# Mutating a nanobody against FliS

The target was the bacterial flagellar export chaperone FliS.

Target sequence: MVPNQARDIYGHLESQTKIHPVKLIHMLFERVLIHLDHAEEGIRENSPRKRGENLGKAVAIISELNGSVSRDDKSEAALFLRGLYEAILVELPKVSVNNDTRILQRSREYIEKLKEVWEQTAMVENGLECRSKNKGENLRSIPGKEKGFAPESSSRKLSFSI

Starting nanobody, numbered sequentially along the chain: QVQLVESGGGLVQAGDSLRLSCAASGLTDDTISMGWFRQAPGREREFVASIFWGDFPYYGTDSVKGRFAISRDNAKNTMYLQMNSLKPEDTAVYYCAAFVLDPKTGLSSYWGQGTQVTVSS

In silico complex, binder last:
Amino acid sequence: MVPNQARDIYGHLESQTKIHPVKLIHMLFERVLIHLDHAEEGIRENSPRKRGENLGKAVAIISELNGSVSRDDKSEAALFLRGLYEAILVELPKVSVNNDTRILQRSREYIEKLKEVWEQTAMVENGLECRSKNKGENLRSIPGKEKGFAPESSSRKLSFSI
Amino acid sequence: QVQLVESGGGLVQAGDSLRLSCAASGLTDDTISMGWFRQAPGREREFVASIFWGDFPYYGTDSVKGRFAISRDNAKNTMYLQMNSLKPEDTAVYYCAAFVLDPKTGLSSYWGQGTQVTVSS
């Protein structure tokens, strides 16, 4: 039985009881992207306060994502994610000194790519991509098409916290 | 197909410098990072350094940070590891790796054959 690697990778993230842990990770990605955009806006507007407040929030969310990757997970994916988050955490604070928007743009590209992978793997596997409503009246049918090499969910344990 | 070929290993004395190269072919725009790993005999493979999208270096330990520098030549699709002030404990087979995020399949890794670095005291 193959574990759900996307969900298991953030094994230390504790979630609220009514938010699916996979959806919670996706919301964190969305929030980071907003703060990176607003920090860049702060630079364009010559507003150090807007830049700094949004950089701080982006750093805080990425630090939470990094801390939520289980240290017991020795997989290449966990190593990759921790390395990526730690690299971003080293680089983002430099923007407060140098206003280097290339750092913001690179960080956005990485987080966008992670979000895209999350949307197409973990969220699809957990039934979150198209309809999150409980109504069940969504008549849009999805053909019984198998995802080729997408990770498969084999266990679900509530293990996340924000 | 992603192919990685390491070069630049060899036998050196403690305190010497050495530069490893990793020539890459078949990289796609889904390639997020490249990095160096090393494995000493009887030890687990350990992370040395990585570079994300050519811009963000990251180093595995403080003893490597400051002595080693990772870089990439965008025009040559080649990653480098400059190793300075080498110590006998740096003796290992050094592996180049590339990490690819594919929206449909997740993370994939590709590895080179390894190059031996031996640092004599």
């Amino acid at each position: 039985m193959v574990p759900n690697q996307a969900r298991d990778i953030y094994g230390h993230l504790e979630s609220q009881t009514k938010i699916h842990p996979v959806k919670l990770i996706h919301m964190l990605f969305e929030r980071v992207l907003i703060h990176l955009d607003h920090a860049e806006e702060g630079i364009r507007e010559n507003s150090p306060r807007k830049r700094g407040e949004n950089l701080g929030k982006a750093v805080a969310i990425i630090s939470e994502l990094n801390g939520s990757v289980s240290r017991d997970d020795k997989s290449e994916a966990a190593l990759f994610l921790r390395g990526l988050y730690e690299a971003i955490l080293v680089e983002l604070p430099k923007v407060s000194v140098n206003n280097d928007t290339r750092i913001l743009q690179r960080s956005r590209e990485y987080i966008e790519k992670l979000k895209e992978v999350w949307e197409q793997t973990a969220m699809v596997e957990n039934g979150l991509e198209c309809r999150s409503k409980n109504k069940g009246e969504n008549l849009r049918s999805i053909p019984g098409k198998e995802k080729g090499f997408a990770p498969e969910s084999s266990s679900r344990k509530l293990s996340f916290s924000i | 197909q992603v192919q990685l070929v390491e070069s630049g290993g060899g036998l050196v004395q403690a305190g010497d410098s050495l530069r490893l190269s990793c020539a890459a072919s078949g990289l796609t725009d889904d390639t997020i990072s490249m990095g160096w790993f090393r494995q000493a005999p009887g030890r687990e493979r350990e992370f040395v350094a990585s570079i994300f999208w050519g811009d963000f270096p990251y180093y595995g330990t403080d003893s490597v940070k400051g002595r080693f520098a990772i870089s990439r030549d965008n025009a040559k699709n080649t990653m480098y590891l400059q190793m300075n002030s080498l110590k006998p404990e740096d003796t290992a087979v050094y592996y180049c790796a590339a990490f690819v995020l594919d929206p449909k399949t997740g993370l994939s890794s590709y590895w080179g054959q390894g190059t031996q670095v031996t640092v004599s005291s």

All structures were modeled, and every statement about binding is a prediction from those models, not a measurement.

## Pro103Ser + Thr105Tyr + Gly106Asn

This design was expected to be a much weaker binder than the start, which remained the working design. In the nanobody's CDR3, Pro103 and Gly106 had only grazed the target around Val117, and Thr105 had no steady partner. No reliable pose emerged, perhaps because the proline and glycine had shaped the loop.

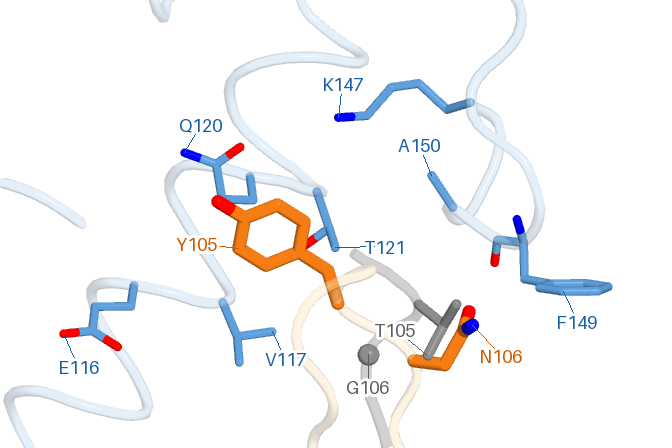
Thr105Tyr and Gly106Asn near target Val117, Gln120 and Thr121, with old side chains gray, new ones orange and target residues blue. The close-ups each come from a single predicted structure, whose polar contacts are dashed; the text follows the consensus of the predictions, so the two can differ.

## Phe56Gly + Phe99Val + Leu101Phe

A much weaker binder was again expected. Nanobody Phe56 had nestled among target Ala87, Ile88, Ile103 and Tyr110, while Phe99 and Leu101 had pressed on target Phe80. The complex could not be modeled confidently, but removing two aromatic rings plausibly sacrificed hydrophobic packing.

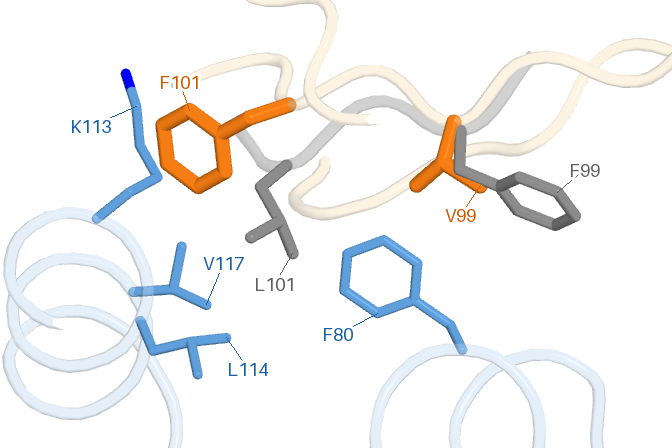
Leu101Phe and Phe99Val beside target Phe80, Lys113 and Val117.

## Leu101Trp + Gly106Thr + Leu107Val

These mutations were expected to give a far weaker binder. Both nanobody leucines had rested against target Phe80. With no dependable pose, crowding by tryptophan and the shorter reach of valine were only possible explanations.

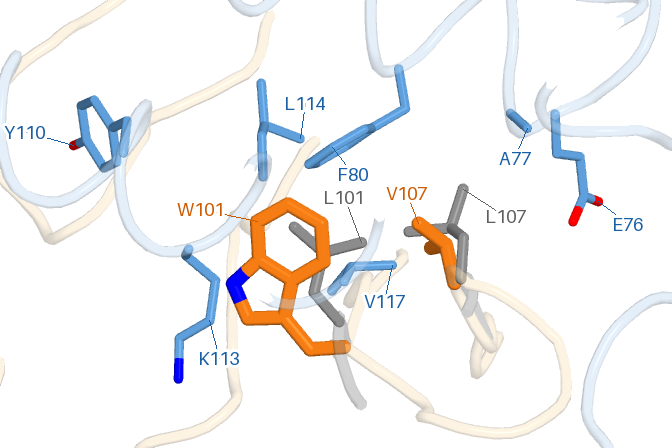
Leu101Trp and Leu107Val around target Ala77, Phe80 and Lys113.

## Ser109Phe

Predicted binding was about the same, and the mutation was not kept. Nanobody residue 109, in CDR3, traded a hydrogen bond to target Glu76 for packing against it. As the pose shifted, nanobody Trp53 gained contact with target Arg106, while Phe56 left target Ile88, Ile103 and Arg106. Gains and losses may have canceled.

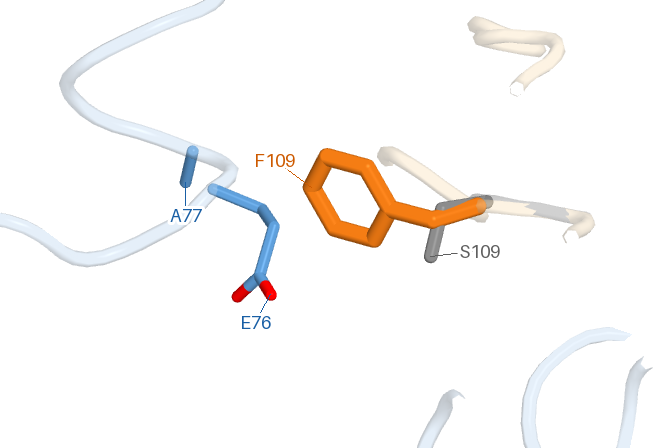
Ser109Phe next to target Glu76 and Ala77.

## Asp30Ser + Ser33Thr + Phe56Tyr

Expected to be a stronger binder, this became the working design. In CDR1, Ser30 hydrogen-bonded to target Glu109, and Asp29 took over Asp30's salt bridge to target Lys113. Nanobody Thr33, with its extra methyl group, packed against target Phe80 and also hydrogen-bonded to target Tyr110. In CDR2, however, Tyr56 only brushed target Ala87 and Glu91. The CDR1 gains may have outweighed that loss in the shifted pose.

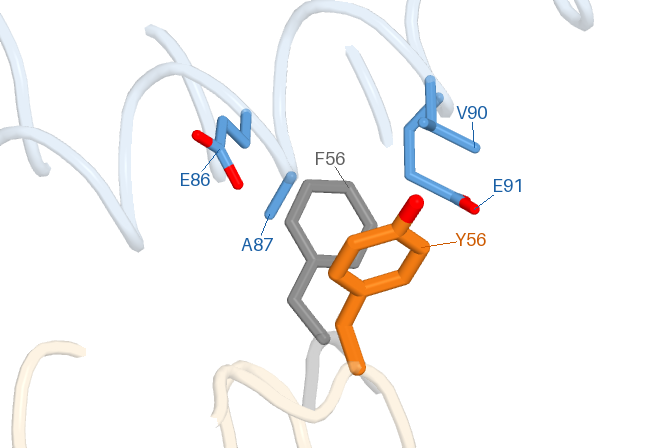
Phe56Tyr near target Ala87, Val90 and Glu91.

## Phe52Trp + Tyr56Phe + Tyr58His

This CDR2 combination was expected to be a weaker binder than the new working design. Trp52 covered the same target residues as phenylalanine, and Phe56 packed against target Glu91. His58 hydrogen-bonded to target Glu86 but lacked tyrosine's packing there and on target Gly83. A shift in pose also broke CDR1's polar links to target Glu109 and Lys113, which probably contributed.

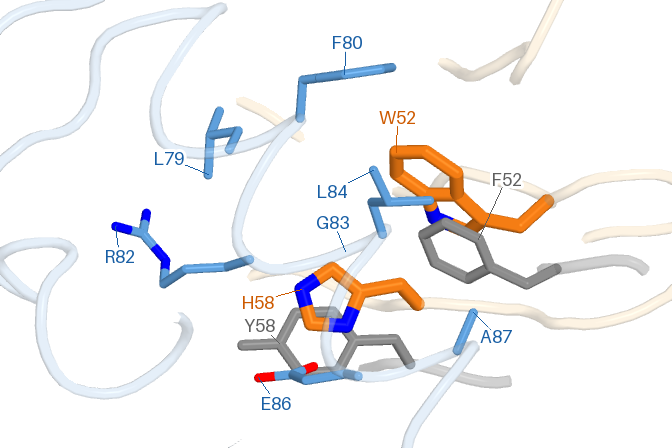
Phe52Trp and Tyr58His along target Phe80, Gly83 and Glu86.

## Tyr58Phe + Leu101Ala + Thr105Asn

The prediction was a much weaker binder. Nanobody Leu101 had packed against target Phe80, Lys113, Leu114 and Phe160, whereas alanine made only glancing contact. The nanobody adopted a different pose, with Phe58 moving to target Ala87, Ile88 and Glu91 and Asn105 still unengaged. Losing leucine's bulk or tyrosine's hydroxyl may have unseated it.

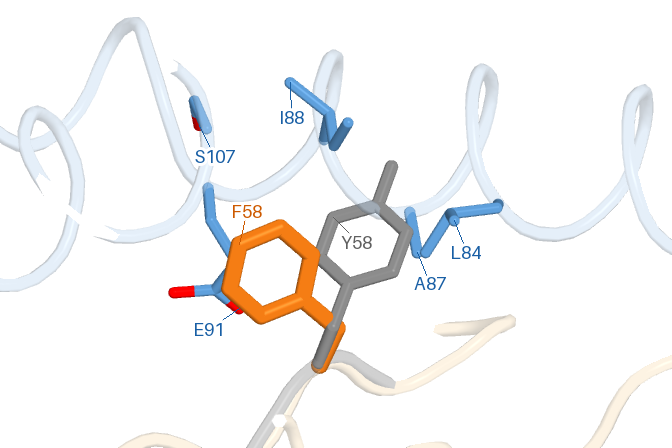
Tyr58Phe with target Ala87, Ile88 and Glu91.

## Tyr56Asp + Asp102Gly + Gly106Ser

Here too, a far weaker binder was expected. All three original nanobody residues had touched the target only lightly, and no trustworthy pose was found. Asp56 might have been repelled by target Glu91, and relocating a glycine could have reshaped CDR3.

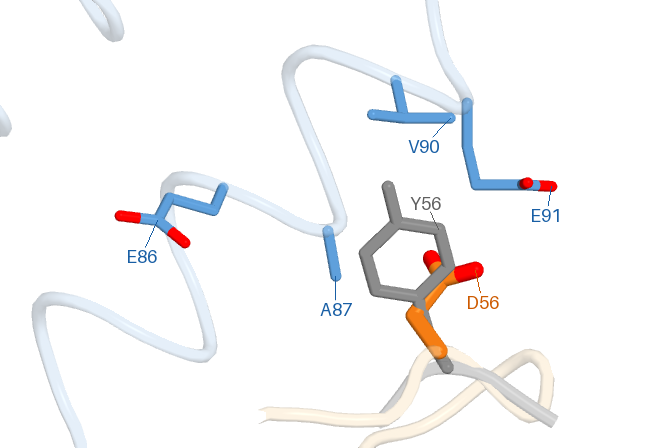
Tyr56Asp near target Glu86, Ala87 and Glu91.

## Tyr56Phe

This reversion was expected to make a stronger binder and was carried forward. Where tyrosine had skimmed the surface, nanobody Phe56 packed against target Ala87, Val90 and Glu91, and neighboring Asp55 gained a salt bridge to target Arg106. The ring probably settled more easily without a hydroxyl that needed water or a bonding partner. The earlier improvement therefore seemed to come from the CDR1 pair.

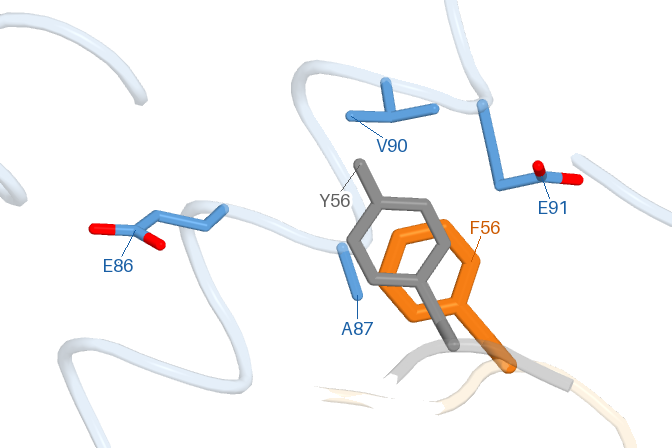
Tyr56Phe beside target Ala87, Val90 and Glu91.

## Ser30Asp + Asp102Ser + Ser109Phe

Against the updated working design, a much weaker binder was expected. Nanobody Asp30 gave up serine's hydrogen bond to target Glu109 and replaced Asp29 as the partner of target Lys113. Nanobody Thr31 lost contacts with target Glu109 and Tyr110. In CDR3, Ser102 stayed peripheral and Phe109 lay against target Glu76 and Leu158. The CDR1 rearrangement was a plausible cause, though it was not isolated.

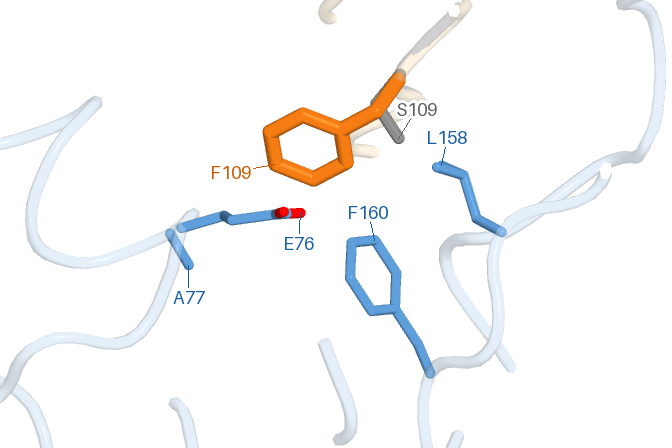
Ser109Phe among target Glu76, Ala77, Leu158 and Phe160.

## Pro57Thr + Asp102Ser + Ser109Phe

This set was expected to yield a stronger binder, and it became the working design. Nanobody Thr57 lightly touched target Ala87, Ser102 stayed peripheral, and Phe109 packed against target Glu76. The pose shifted, trading CDR1 contacts for CDR2 ones: Phe52 and the Gly54 backbone engaged target Tyr110, and Trp53 met target Lys113.

Removing proline may have freed CDR2 to settle. However, this design differed from the preceding one at both 30 and 57, so Thr57 could not take sole credit.

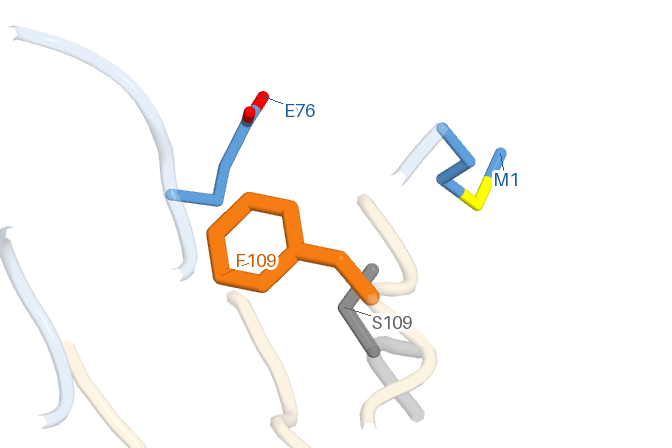
Ser109Phe with target Met1 and Glu76.

## Asp55Ser

One mutation sufficed for a much weaker predicted binder. Nanobody Ser55 made no lasting contact, the backbones of residues 54 and 55 lost their hydrogen bonds to target Tyr110, and Phe56 left target Ile103. Since aspartate had bonded through its backbone, its side chain may have served to hold the CDR2 turn in shape.

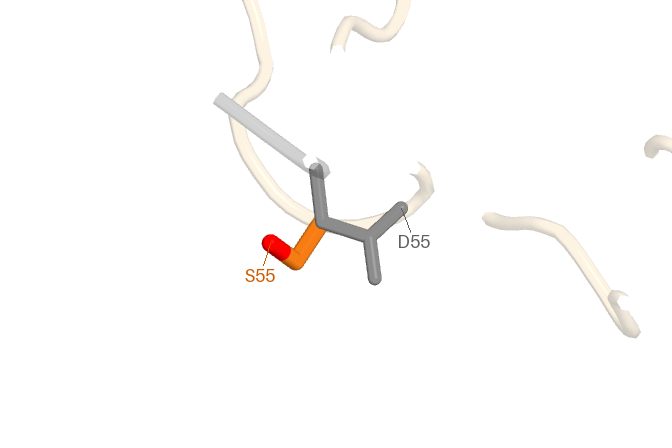
Asp55Ser, with no target residue close enough to be drawn.

## Tyr58Arg

The arginine design was expected to be a far weaker binder. Nanobody Arg58 kept the packing on target Gly83 and Glu86 and added a salt bridge to the latter. Yet the pose moved, and nanobody Gly54 and Asp55 lost their backbone bonds to target Tyr110. The new charge pair apparently could not repay that disruption.

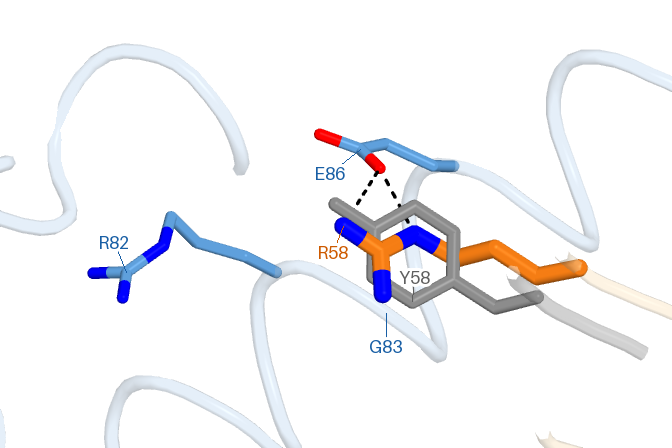
Tyr58Arg facing target Arg82, Gly83 and Glu86.

## Phe99Leu + Leu107Thr + Ser108Gly

A much weaker binder was expected from these CDR3 mutations. Leu99 still reached target Phe80, and Gly108, like serine, had no partner. The smaller, polar Thr107 abandoned target Ala77, Phe80 and Phe160. Nanobody Phe52 and Leu101 also slid off target Phe80, and the residues that moved in apparently did not compensate.

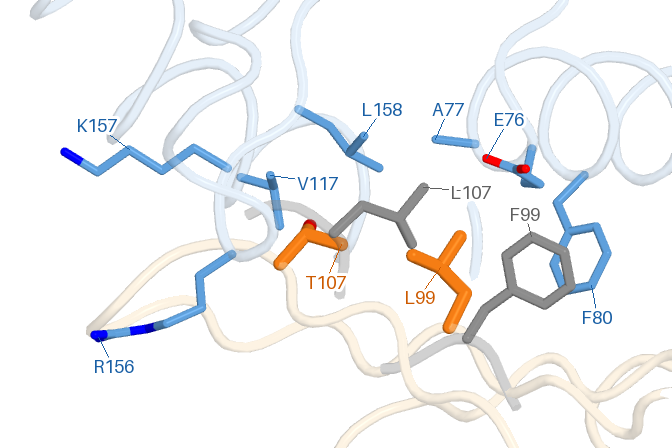
Leu107Thr and Phe99Leu near target Ala77, Phe80 and Val117.

## Pro103Asn

Expected binding was essentially unchanged, and proline stayed. Nanobody Pro103 had lain against target Glu116, Val117 and Gln120, and asparagine kept only the last. This suggested that the other two contacts contributed little.

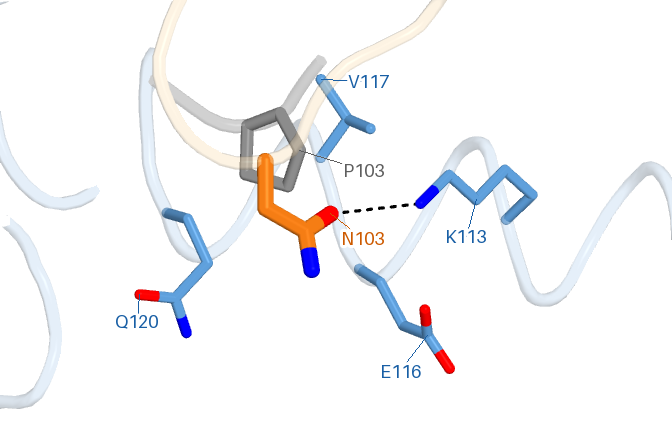
Pro103Asn alongside target Glu116, Val117 and Gln120.

## Phe52Leu

Leucine was expected to make a weaker binder. Nanobody residue 52 still reached target Leu84, Ala87 and Tyr110, but no longer Phe80 or Gly83, and nanobody Phe56 lost its backbone bond to target Tyr110. Although hydrophobic, leucine seemed too small to span this patch between helices.

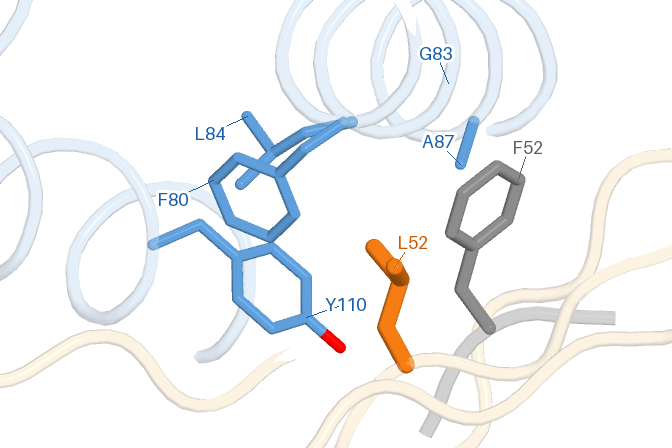
Phe52Leu amid target Phe80, Leu84, Ala87 and Tyr110.

## Phe52Tyr + Tyr58Lys + Leu107Phe

This design was also expected to be a weaker binder. Nanobody Tyr52 hydrogen-bonded to the backbone of target Phe80 but left target Tyr110. Lys58 exchanged packing for a salt bridge to target Glu86, and Phe107 moved to target Leu114, Ser161 and Ile162. Nanobody Gly54 and Asp55 again lost their bonds to target Tyr110, possibly outweighing the new polar contacts.

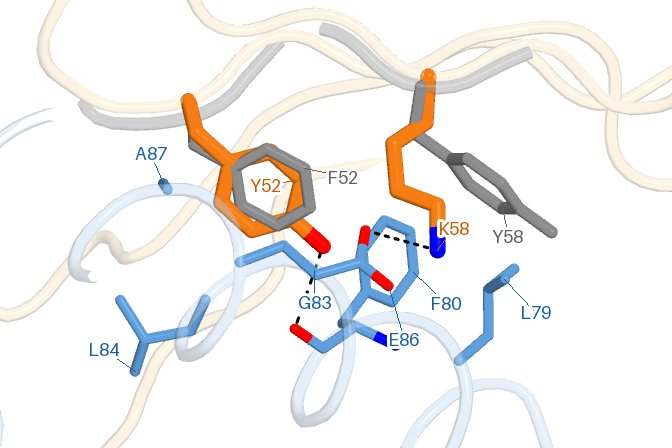
Phe52Tyr and Tyr58Lys near target Phe80, Gly83 and Glu86.

## What FliS wants from a binder

The best design carried Asp30Ser + Ser33Thr + Pro57Thr + Asp102Ser + Ser109Phe. It had a confidently modeled interface and was expected to be a much stronger binder than the start.

Final sequence: QVQLVESGGGLVQAGDSLRLSCAASGLTDSTITMGWFRQAPGREREFVASIFWGDFTYYGTDSVKGRFAISRDNAKNTMYLQMNSLKPEDTAVYYCAAFVLSPKTGLSFYWGQGTQVTVSS

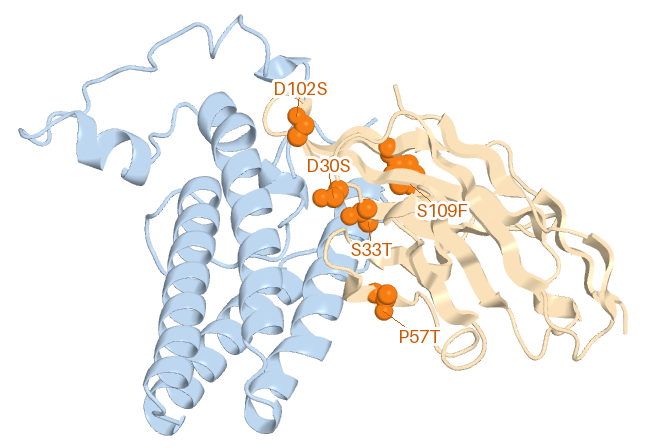
The final complex, with the target pale blue, the nanobody pale orange and side chains that differ from the start as orange spheres.

The predictions favored hydrophobic cover over target Phe80 and Tyr110, with backbone hydrogen bonds from nanobody residues 54 to 56 to that tyrosine. Single mutations gave the clearest preferences, all in CDR2: phenylalanine over leucine at 52, aspartate over serine at 55, phenylalanine over tyrosine at 56, and tyrosine over arginine at 58.

Evidence elsewhere came from combinations and was less certain. It favored keeping the nanobody's nonpolar Phe99, Leu101 and Leu107 around target Phe80, with small hydroxyl-bearing side chains at 30 and 33. The predictions argued against shrinking the hydrophobic anchors, disturbing the CDR2 turn, or gaining a salt bridge to target Glu86 at the cost of the bonds to target Tyr110.